Scientist: The surface this minibinder covers is a stretch of strands, with neighbouring loops and a helix, on an XRE family transcriptional regulator from Streptomyces.

The target sequence is: MEEARPQRTVFAVEVQRGGADDWCTQAVTPTWFYGYHAADAAVQAFDRYMAHHRQTVAALVAPDAPGLRILVRVQGTGGRPAVFTLHSVLEHKVRRDAGRRREALGRLEEATEALQSSLRDAAVGGVRQSDLARISGWSRETLRKLNRGERPEEAGRQS

The 63-residue starting binder, our first template, is: GFLAETYRRMSENFENLPVLREILAAAEEYYEENRGSLSEDERFWILEYIRAAKMLIEDLEAQ

Predicted starting complex, target first:
């Protein structure tokens, strides 16, 4: 058995409002998420809470606002919950979104390479450069560089 | 009421596929029968429990 791989886990998550002396659930009922990391479950719960209650971070940090924390437990265990403060959940949300952006940039790079390849093949196959420019949205200058084997610069800089 | 009982049953039965299927069916029926009378909060809660039940069932079926 390979014990080094992370295992997907059912997390029970609860959003609480209040303060050091009086934390209580004043929001949506607890729910569950399946995944690998408690922090991801906390961010998901936070996002759902904010959307449902139409909350903003500015409202949550107002001087009179009750605090917010998120408790995440592995379902079916007697262990203590992981506690996420507003600050820590926001940090994890930025981390998640930065990762999503990095992945999207990678997918864009791959699609760009595929487009370059199909443009080269189409040119070899006799498709007109005016048609390739119209279809791809790339400038005729960019297409000429591609046909010479040159690496195109960013599209925004060539327009 | 129904929502609290649904939460309790899911918590106690989160790895019990037949019971989760019963819970999902009951929750979907409850939602459809009460669609016009649910408060905004009640609608949110029941839909969250339906989502969670589907998630648990799908993950158990994939194992």
């Amino acid at each position: 058995m390979e014990e080094a791989r992370p295992q997907r886990t059912v997390f029970a998550v609860e959003v609480q409002r209040g303060g050091a002396d009086d934390w209580c659930t004043q929001a949506v009922t607890p729910t569950w998420f399946y995944g690998y990391h408690a922090a991801d479950a906390a961010v998901q719960a936070f996002d759902r809470y904010m959307a449902h209650h139409r909350q903003t971070v500015a409202a949550l940090v107002a001087p009179d606002a009750p605090g917010l924390r998120i408790l995440v437990r592995v379902q079916g265990t007697g262990g203590r919950p992981a506690v996420f403060t507003l600050h820590s959940v926001l940090e994890h949300k930025v981390r998640r979104d930065a990762g999503r952006r990095r992945e999207a940039l990678g997918r864009l790079e791959e699609a760009t390479e595929a487009l370059q390849s199909s443009l080269r093949d189409a040119a070899v196959g006799g498709v007109r450069q005016s048609d390739l420019a119209r279809i791809s949205g790339w400038s005729r200058e960019t297409l000429r560089k591609l046909n010479r084997g040159e690496r195109p610069e960013e599209a925004g800089r060539q327009s | 009421g129904f929502l609290a009982e649904t939460y309790r049953r899911m918590s106690e039965n989160f790895e019990n596929l037949p019971v989760l299927r019963e819970i999902l069916a009951a929750a979907e029926e409850y939602y459809e029968e009460n669609r016009g009378s649910l408060s905004e909060d009640e609608r949110f809660w029941i839909l969250e429990y339906i989502r969670a039940a589907k998630m648990l069932i799908e993950d158990l079926e994939a194992q």

How do they meet?

Colleague: The binder's third helix lies across target T31 to Y34 and reaches target R48 and H52. Its first helix and the following loop meet target V10, P30, W32 and Q75. Every structure and outcome here is computed, with none measured in an experiment.

Scientist: Do the binder changes F14→Y and E48→Y make the association less stable?

Colleague: Yes, it is predicted to be far less stable. In the template, loop residue F14 rests against target V10, Q75 and G76, while E48 on the third helix hydrogen-bonds to target T31 and forms a salt bridge with target R48. Tyrosine cannot supply that negative charge, which may matter, but this candidate has no reliable structure to check.

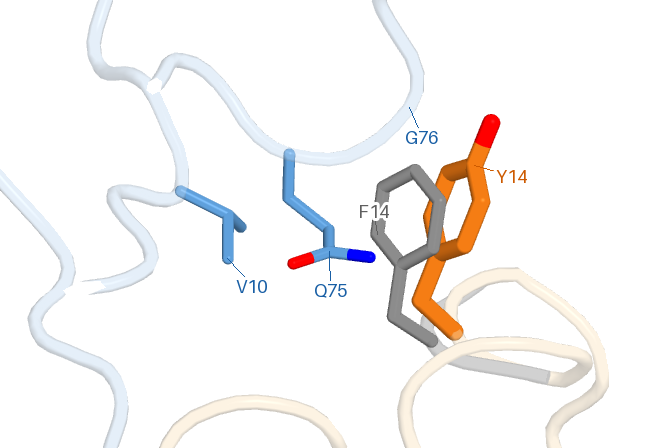
F14→Y is laid onto the template's pose near target V10, Q75 and G76, with the old side chain gray, the new one orange and target residues blue. These views use one predicted model apiece and draw its polar contacts as dashes; the text follows the consensus of the predictions, so the two can differ.

Scientist: Tell me if F44→Y with D59→L compromises binding.

Colleague: No, predicted binding is about the same. On the third helix, either ring at position 44 lies against target V28 and H52, and leucine touches target Y34 as aspartate does. The contacts persist without a gain, so the template stays.

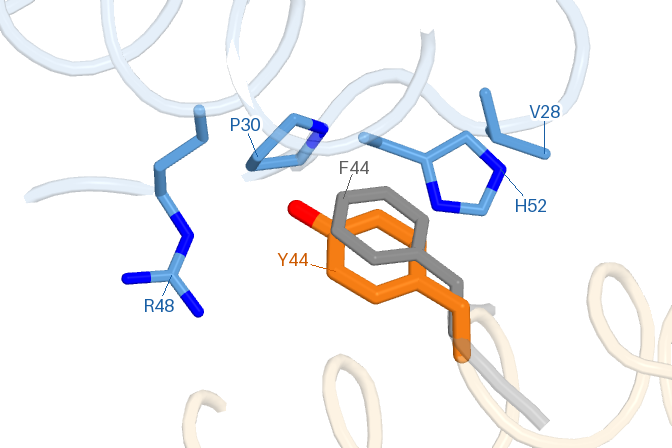
F44→Y is shown with target V28, P30, R48 and H52.

Scientist: Is the candidate with F14→Y and E40→W worth synthesizing for tighter binding?

Colleague: No, it is expected to bind worse. Tryptophan cannot keep the salt bridge from binder E40 to target R54, and tyrosine adds a hydroxyl to the ring beside target V10. Either could be responsible, and the binder's placement is uncertain.

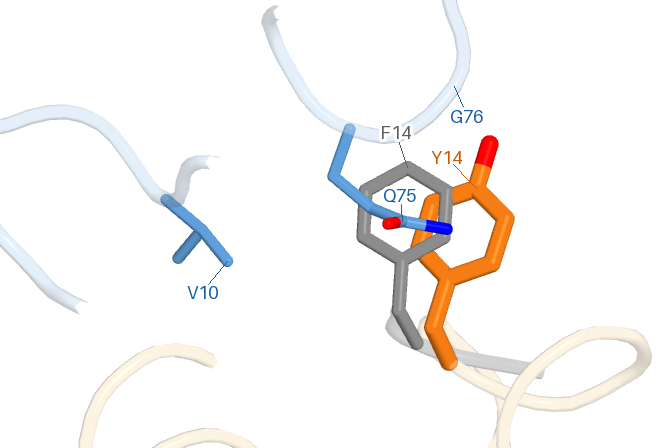
F14→Y is shown with target V10, Q75 and G76.

Scientist: Do F14→L and E48→Y destabilize the complex?

Colleague: Yes, greatly in the prediction, which settles on no clear arrangement. Leucine removes the aromatic ring beside target V10. Both candidates carrying E48→Y fare very badly, which suggests the charge pairing with target R48 matters, although each also alters binder F14.

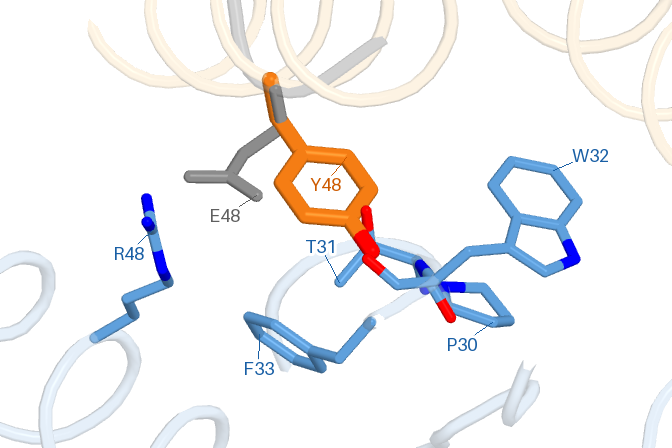
E48→Y is laid onto the template's pose near target T31, W32, F33 and R48.

Scientist: Tell me whether M10→I with L56→F compromises binding.

Colleague: It doesn't; predicted binding is far stronger. Isoleucine on the first helix keeps methionine's contact with target W32. On the third helix, L56 touches only target V10, whereas phenylalanine reaches V10, W32 and Y34, plausibly filling that hydrophobic patch better. Binder W45 also gains a hydrogen bond to the backbone of target V28, while binder E40 loses its salt bridge. The credit belongs to the pair, and both changes enter the template.

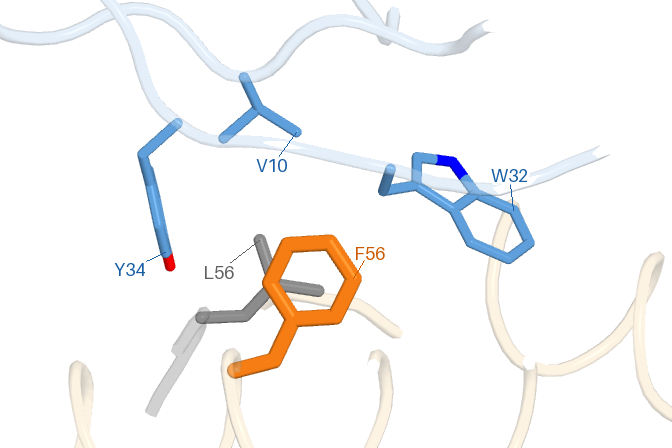
L56→F is shown with target V10, W32 and Y34.

Scientist: On that template, is R51→S with F56→N worth making?

Colleague: No, it is predicted to bind far worse. Binder R51, on the third helix, hydrogen-bonds to target T31 and the backbone of W32, and lies along target F33 and R48. Serine is probably too short to do this, and asparagine puts a small polar group where F56 meets hydrophobic side chains. No dependable structure emerges to confirm either explanation.

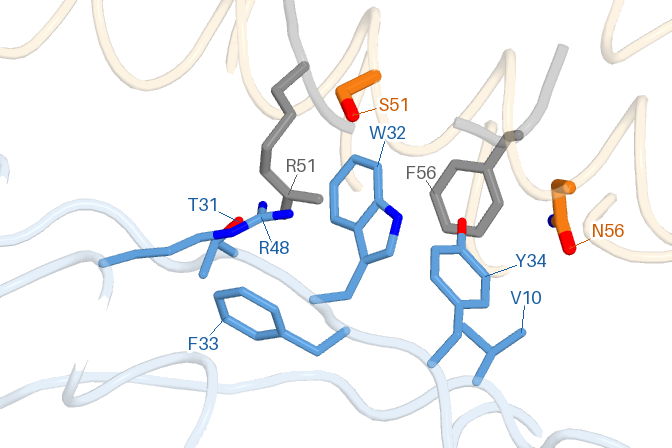
R51→S and F56→N are shown with target V10, T31, W32, F33, Y34 and R48.

Scientist: Do F44→Y and R51→K make the association less stable?

Colleague: Yes, the modelled association is far less stable. Lysine keeps the charge but holds no lasting contact, and binder E48 loses its hydrogen bond to target T31. Binder Y44 retains target T29 and H52 but leaves target Y49 and H53. Since F44→Y is tolerated in an earlier pair, the likelier cause is losing arginine's guanidinium group, which can donate hydrogen bonds from several nitrogens.

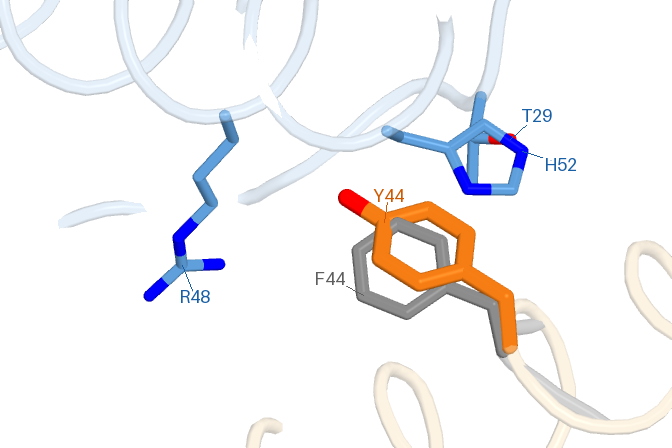
F44→Y is shown near target T29, R48 and H52, with the old binder laid onto the new pose.

Scientist: Tell me if I10→L with R51→D compromises binding.

Colleague: Yes, predicted binding suffers severely. Leucine still touches target W32, but aspartate keeps none of arginine's contacts. An acid might seem a good match for nearby target R48, yet no salt bridge forms from position 51, perhaps because the side chain is too short.

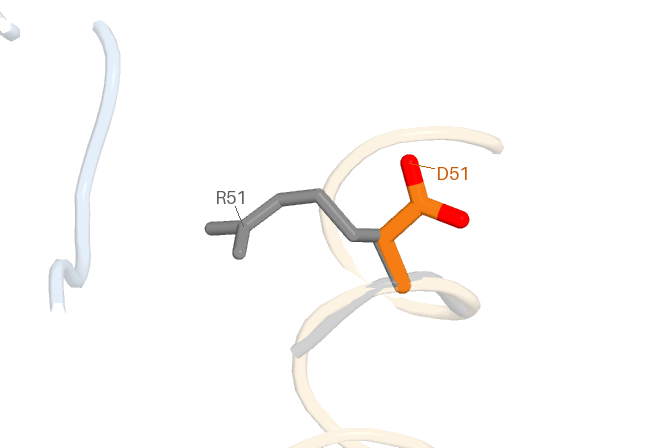
R51→D is shown with the old binder laid onto the new pose and no target residue close enough to draw.

Scientist: Would E48→V with F56→I be worth synthesizing?

Colleague: No, its computed binding is far worse, and the binder sits differently. Valine touches target A12 in place of glutamate's bonds to target T31 and R48. Isoleucine keeps only target W32 of phenylalanine's three partners. Weakening a polar and a hydrophobic anchor together may be what lets the binder shift.

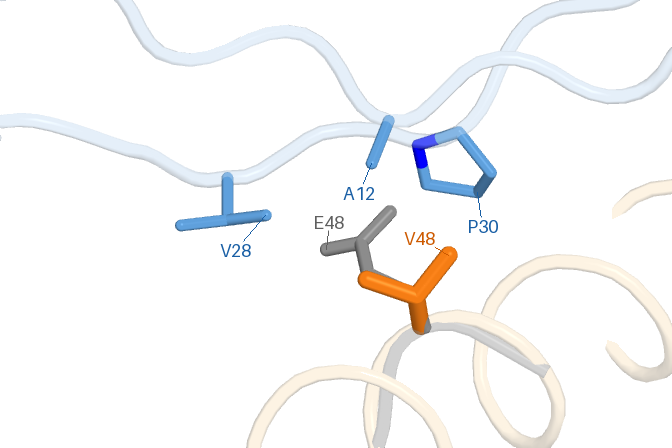
E48→V is shown near target A12, V28 and P30, with the old binder laid onto the new pose.

Scientist: Is the complex less stable with E40→H and R51→Y?

Colleague: Yes, much less, according to the prediction. Binder position 40 only grazes target H52 before and after. Tyrosine at 51 merely brushes target R48, without the hydrogen bonds to T31 and W32, and binder M55 loses target F33. A large ring seems a poor substitute for arginine's hydrogen bonding.

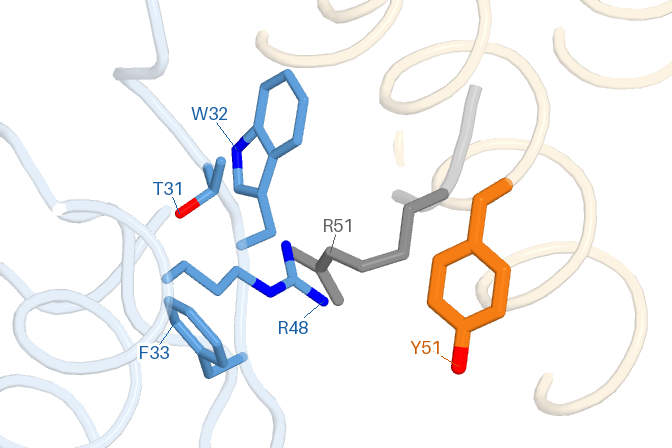
R51→Y is shown with target T31, W32, F33 and R48.

Scientist: Do W45→H and F56→H compromise binding?

Colleague: Yes, the predicted loss is large. In the template, W45 covers target V28 and T29, and F56 covers target V10, W32 and Y34. Histidine is smaller and more polar than either, so it may bury these surfaces poorly, though the candidate's position is too uncertain to tell.

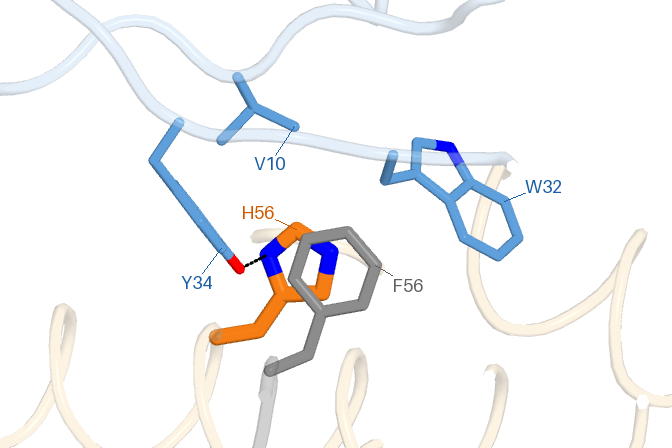
F56→H is shown with target V10, W32 and Y34.

Scientist: If I want tighter binding, should I make Y7→K with V19→I?

Colleague: No, it is expected to bind far worse. Y7 on the first helix rests on target P30 and W32, whereas lysine only skims target T31 and W32. Other contacts shift, and binder S11 loses a hydrogen bond to target Q75. Position 19 on the second helix has no steady contact either way, so the lost ring is the likelier cause, though an effect within the binder remains possible.

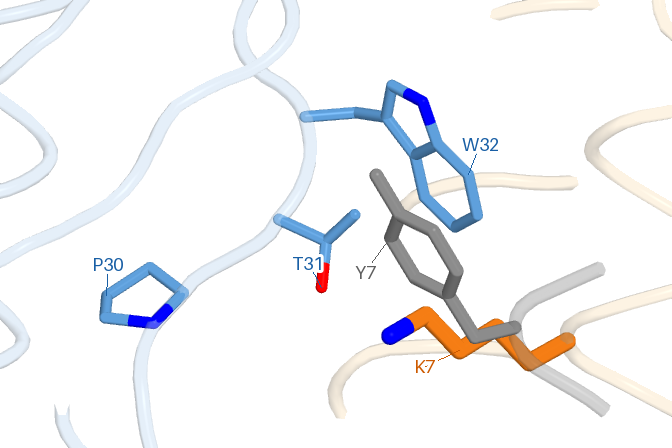
Y7→K is shown with target P30, T31 and W32.

Scientist: Do F14→H and R51→L make the association less stable?

Colleague: Yes, far less stable as modelled, with no trustworthy placement. Leucine's side chain cannot hydrogen-bond to target T31 or W32, and histidine brings polarity beside target V10. Both could contribute.

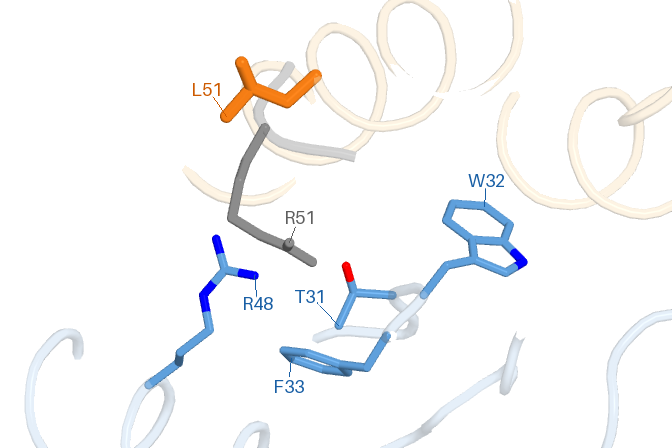
R51→L is shown with target T31, W32, F33 and R48.

Scientist: Tell me if R43→E with Y49→K compromises binding.

Colleague: It doesn't; it strengthens predicted binding. Both sit on the third helix. R43 has no steady partner, but glutamate settles against target H52. Binder Y49 lies on target P30 and W32, and lysine keeps the W32 contact while hydrogen-bonding to the P30 backbone. Binder E40 and D41 also gain contacts with target H53, the latter a hydrogen bond. A closer fit to the target's helix may help, though neither change is tested alone. Both join the template.

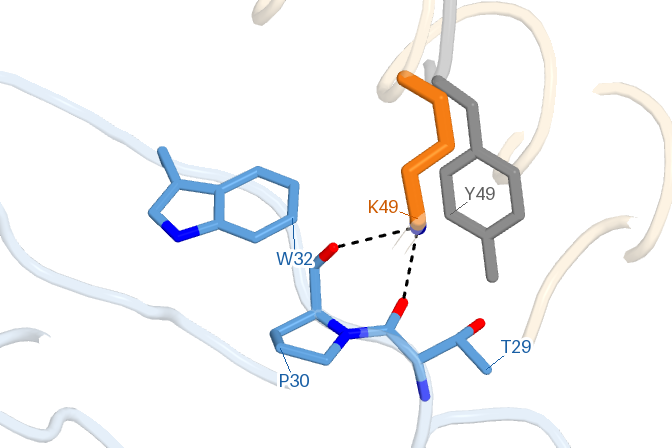
Y49→K is shown with target T29, P30 and W32.

Scientist: Is R35→K with W45→M worth synthesizing?

Colleague: Probably not; predicted binding looks unchanged, so the template stays. Binder position 35, in a loop, has no lasting target contact with either residue. W45 now spans target A27, T29 and P30, while methionine touches only T29, suggesting that the large ring is dispensable.

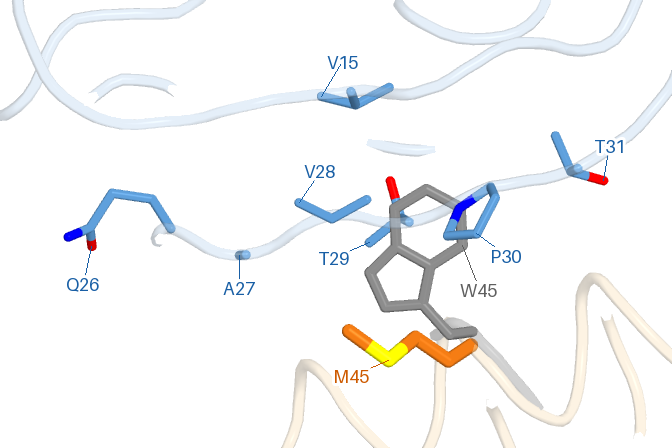
W45→M is shown with target residues including A27, V28, T29 and P30.

Scientist: Do Y7→D and E43→R destabilize the association?

Colleague: Yes, computed stability falls sharply. Aspartate puts a charge where the binder's ring meets target P30 and W32, and arginine replaces the glutamate touching target H52. This fits a preference for a ring at binder position 7, but the changes come together and the structure is unreliable.

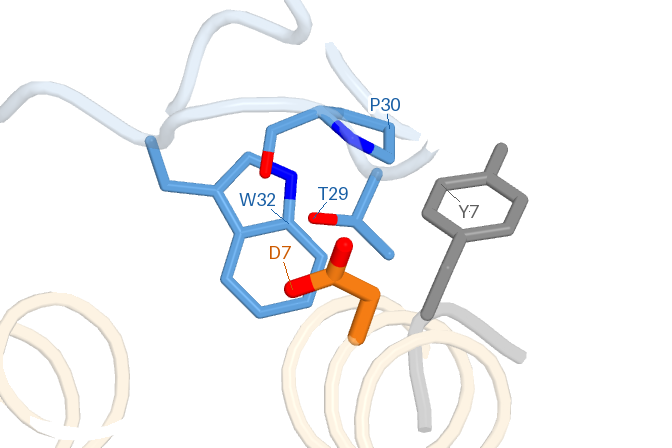
Y7→D is shown with target T29, P30 and W32.

Scientist: Tell me whether F44→Y with W45→R compromises binding.

Colleague: Yes, predicted binding is weaker. Tyrosine keeps phenylalanine's contacts with target R48, Y49, H52 and H53. Arginine, however, hardly reaches target V28 and T29, giving up tryptophan's packing, and binder D41 loses its hydrogen bond to target H53. Given that methionine is tolerated, binder position 45 may prefer a nonpolar side chain.

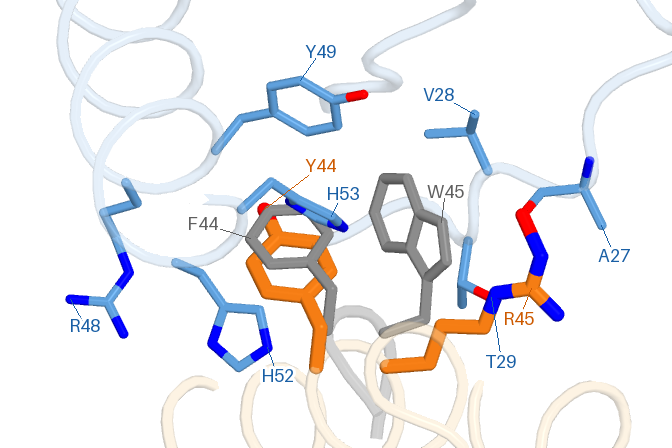
F44→Y and W45→R are shown with target A27, V28, T29, R48, Y49, H52 and H53.

Scientist: Is F14→G with R51→L worth making for tighter binding?

Colleague: No, it is predicted to bind far worse. Glycine removes the side chain that meets target V10 and Q75 and may loosen the loop, while leucine cannot make arginine's hydrogen bonds. These are inferences, since the candidate cannot be placed with confidence.

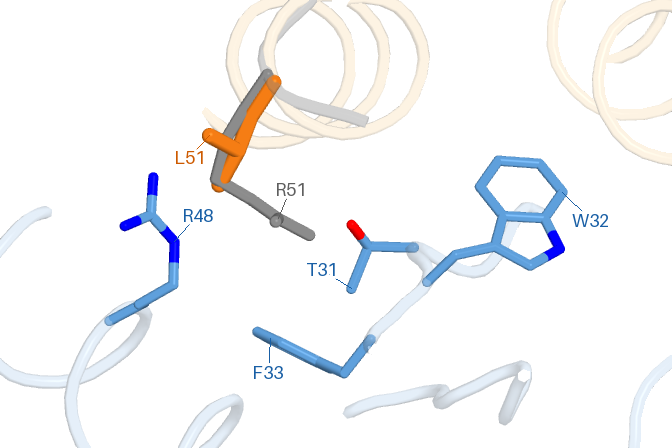
R51→L is laid onto the template's pose near target T31, W32, F33 and R48.

Scientist: Which candidate ranks highest overall?

Colleague: The one carrying M10→I, R43→E, Y49→K and L56→F. Its interface is confidently modelled, and its predicted binding is far better than the starting binder's.

Its sequence is: GFLAETYRRISENFENLPVLREILAAAEEYYEENRGSLSEDEEFWILEKIRAAKMFIEDLEAQ

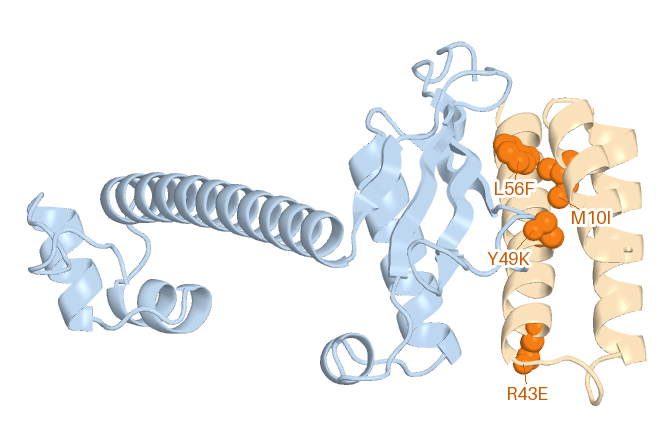
The whole final complex shows the target in pale blue, the binder in pale orange and the side chains that differ from the start as orange spheres.

Scientist: So what does this target want from a binder?

Colleague: The predictions favor hydrophobic cover around target W32, supplied by binder Y7, I10, A52, M55 and F56. Rings appear to suit binder position 7, against target P30 and W32, and position 56, spanning target V10, W32 and Y34. Binder F14 adds cover on target V10, though it is never changed alone.

They also favor a polar core, with glutamate at binder 48 bonding to target T31 and R48, and arginine at binder 51 bonding to target T31 and the W32 backbone. Around it, they favor binder E43 and K49 together, a ring at 44 against the target's helix, and tryptophan or methionine at 45. Binder positions 35 and 59 look more forgiving.

The predictions argue against replacing binder E48 or R51, even with lysine at 51, against charges at 7 or 45, and against smaller or polar residues at 56. Because every candidate pairs two changes, each preference for a single position remains an inference.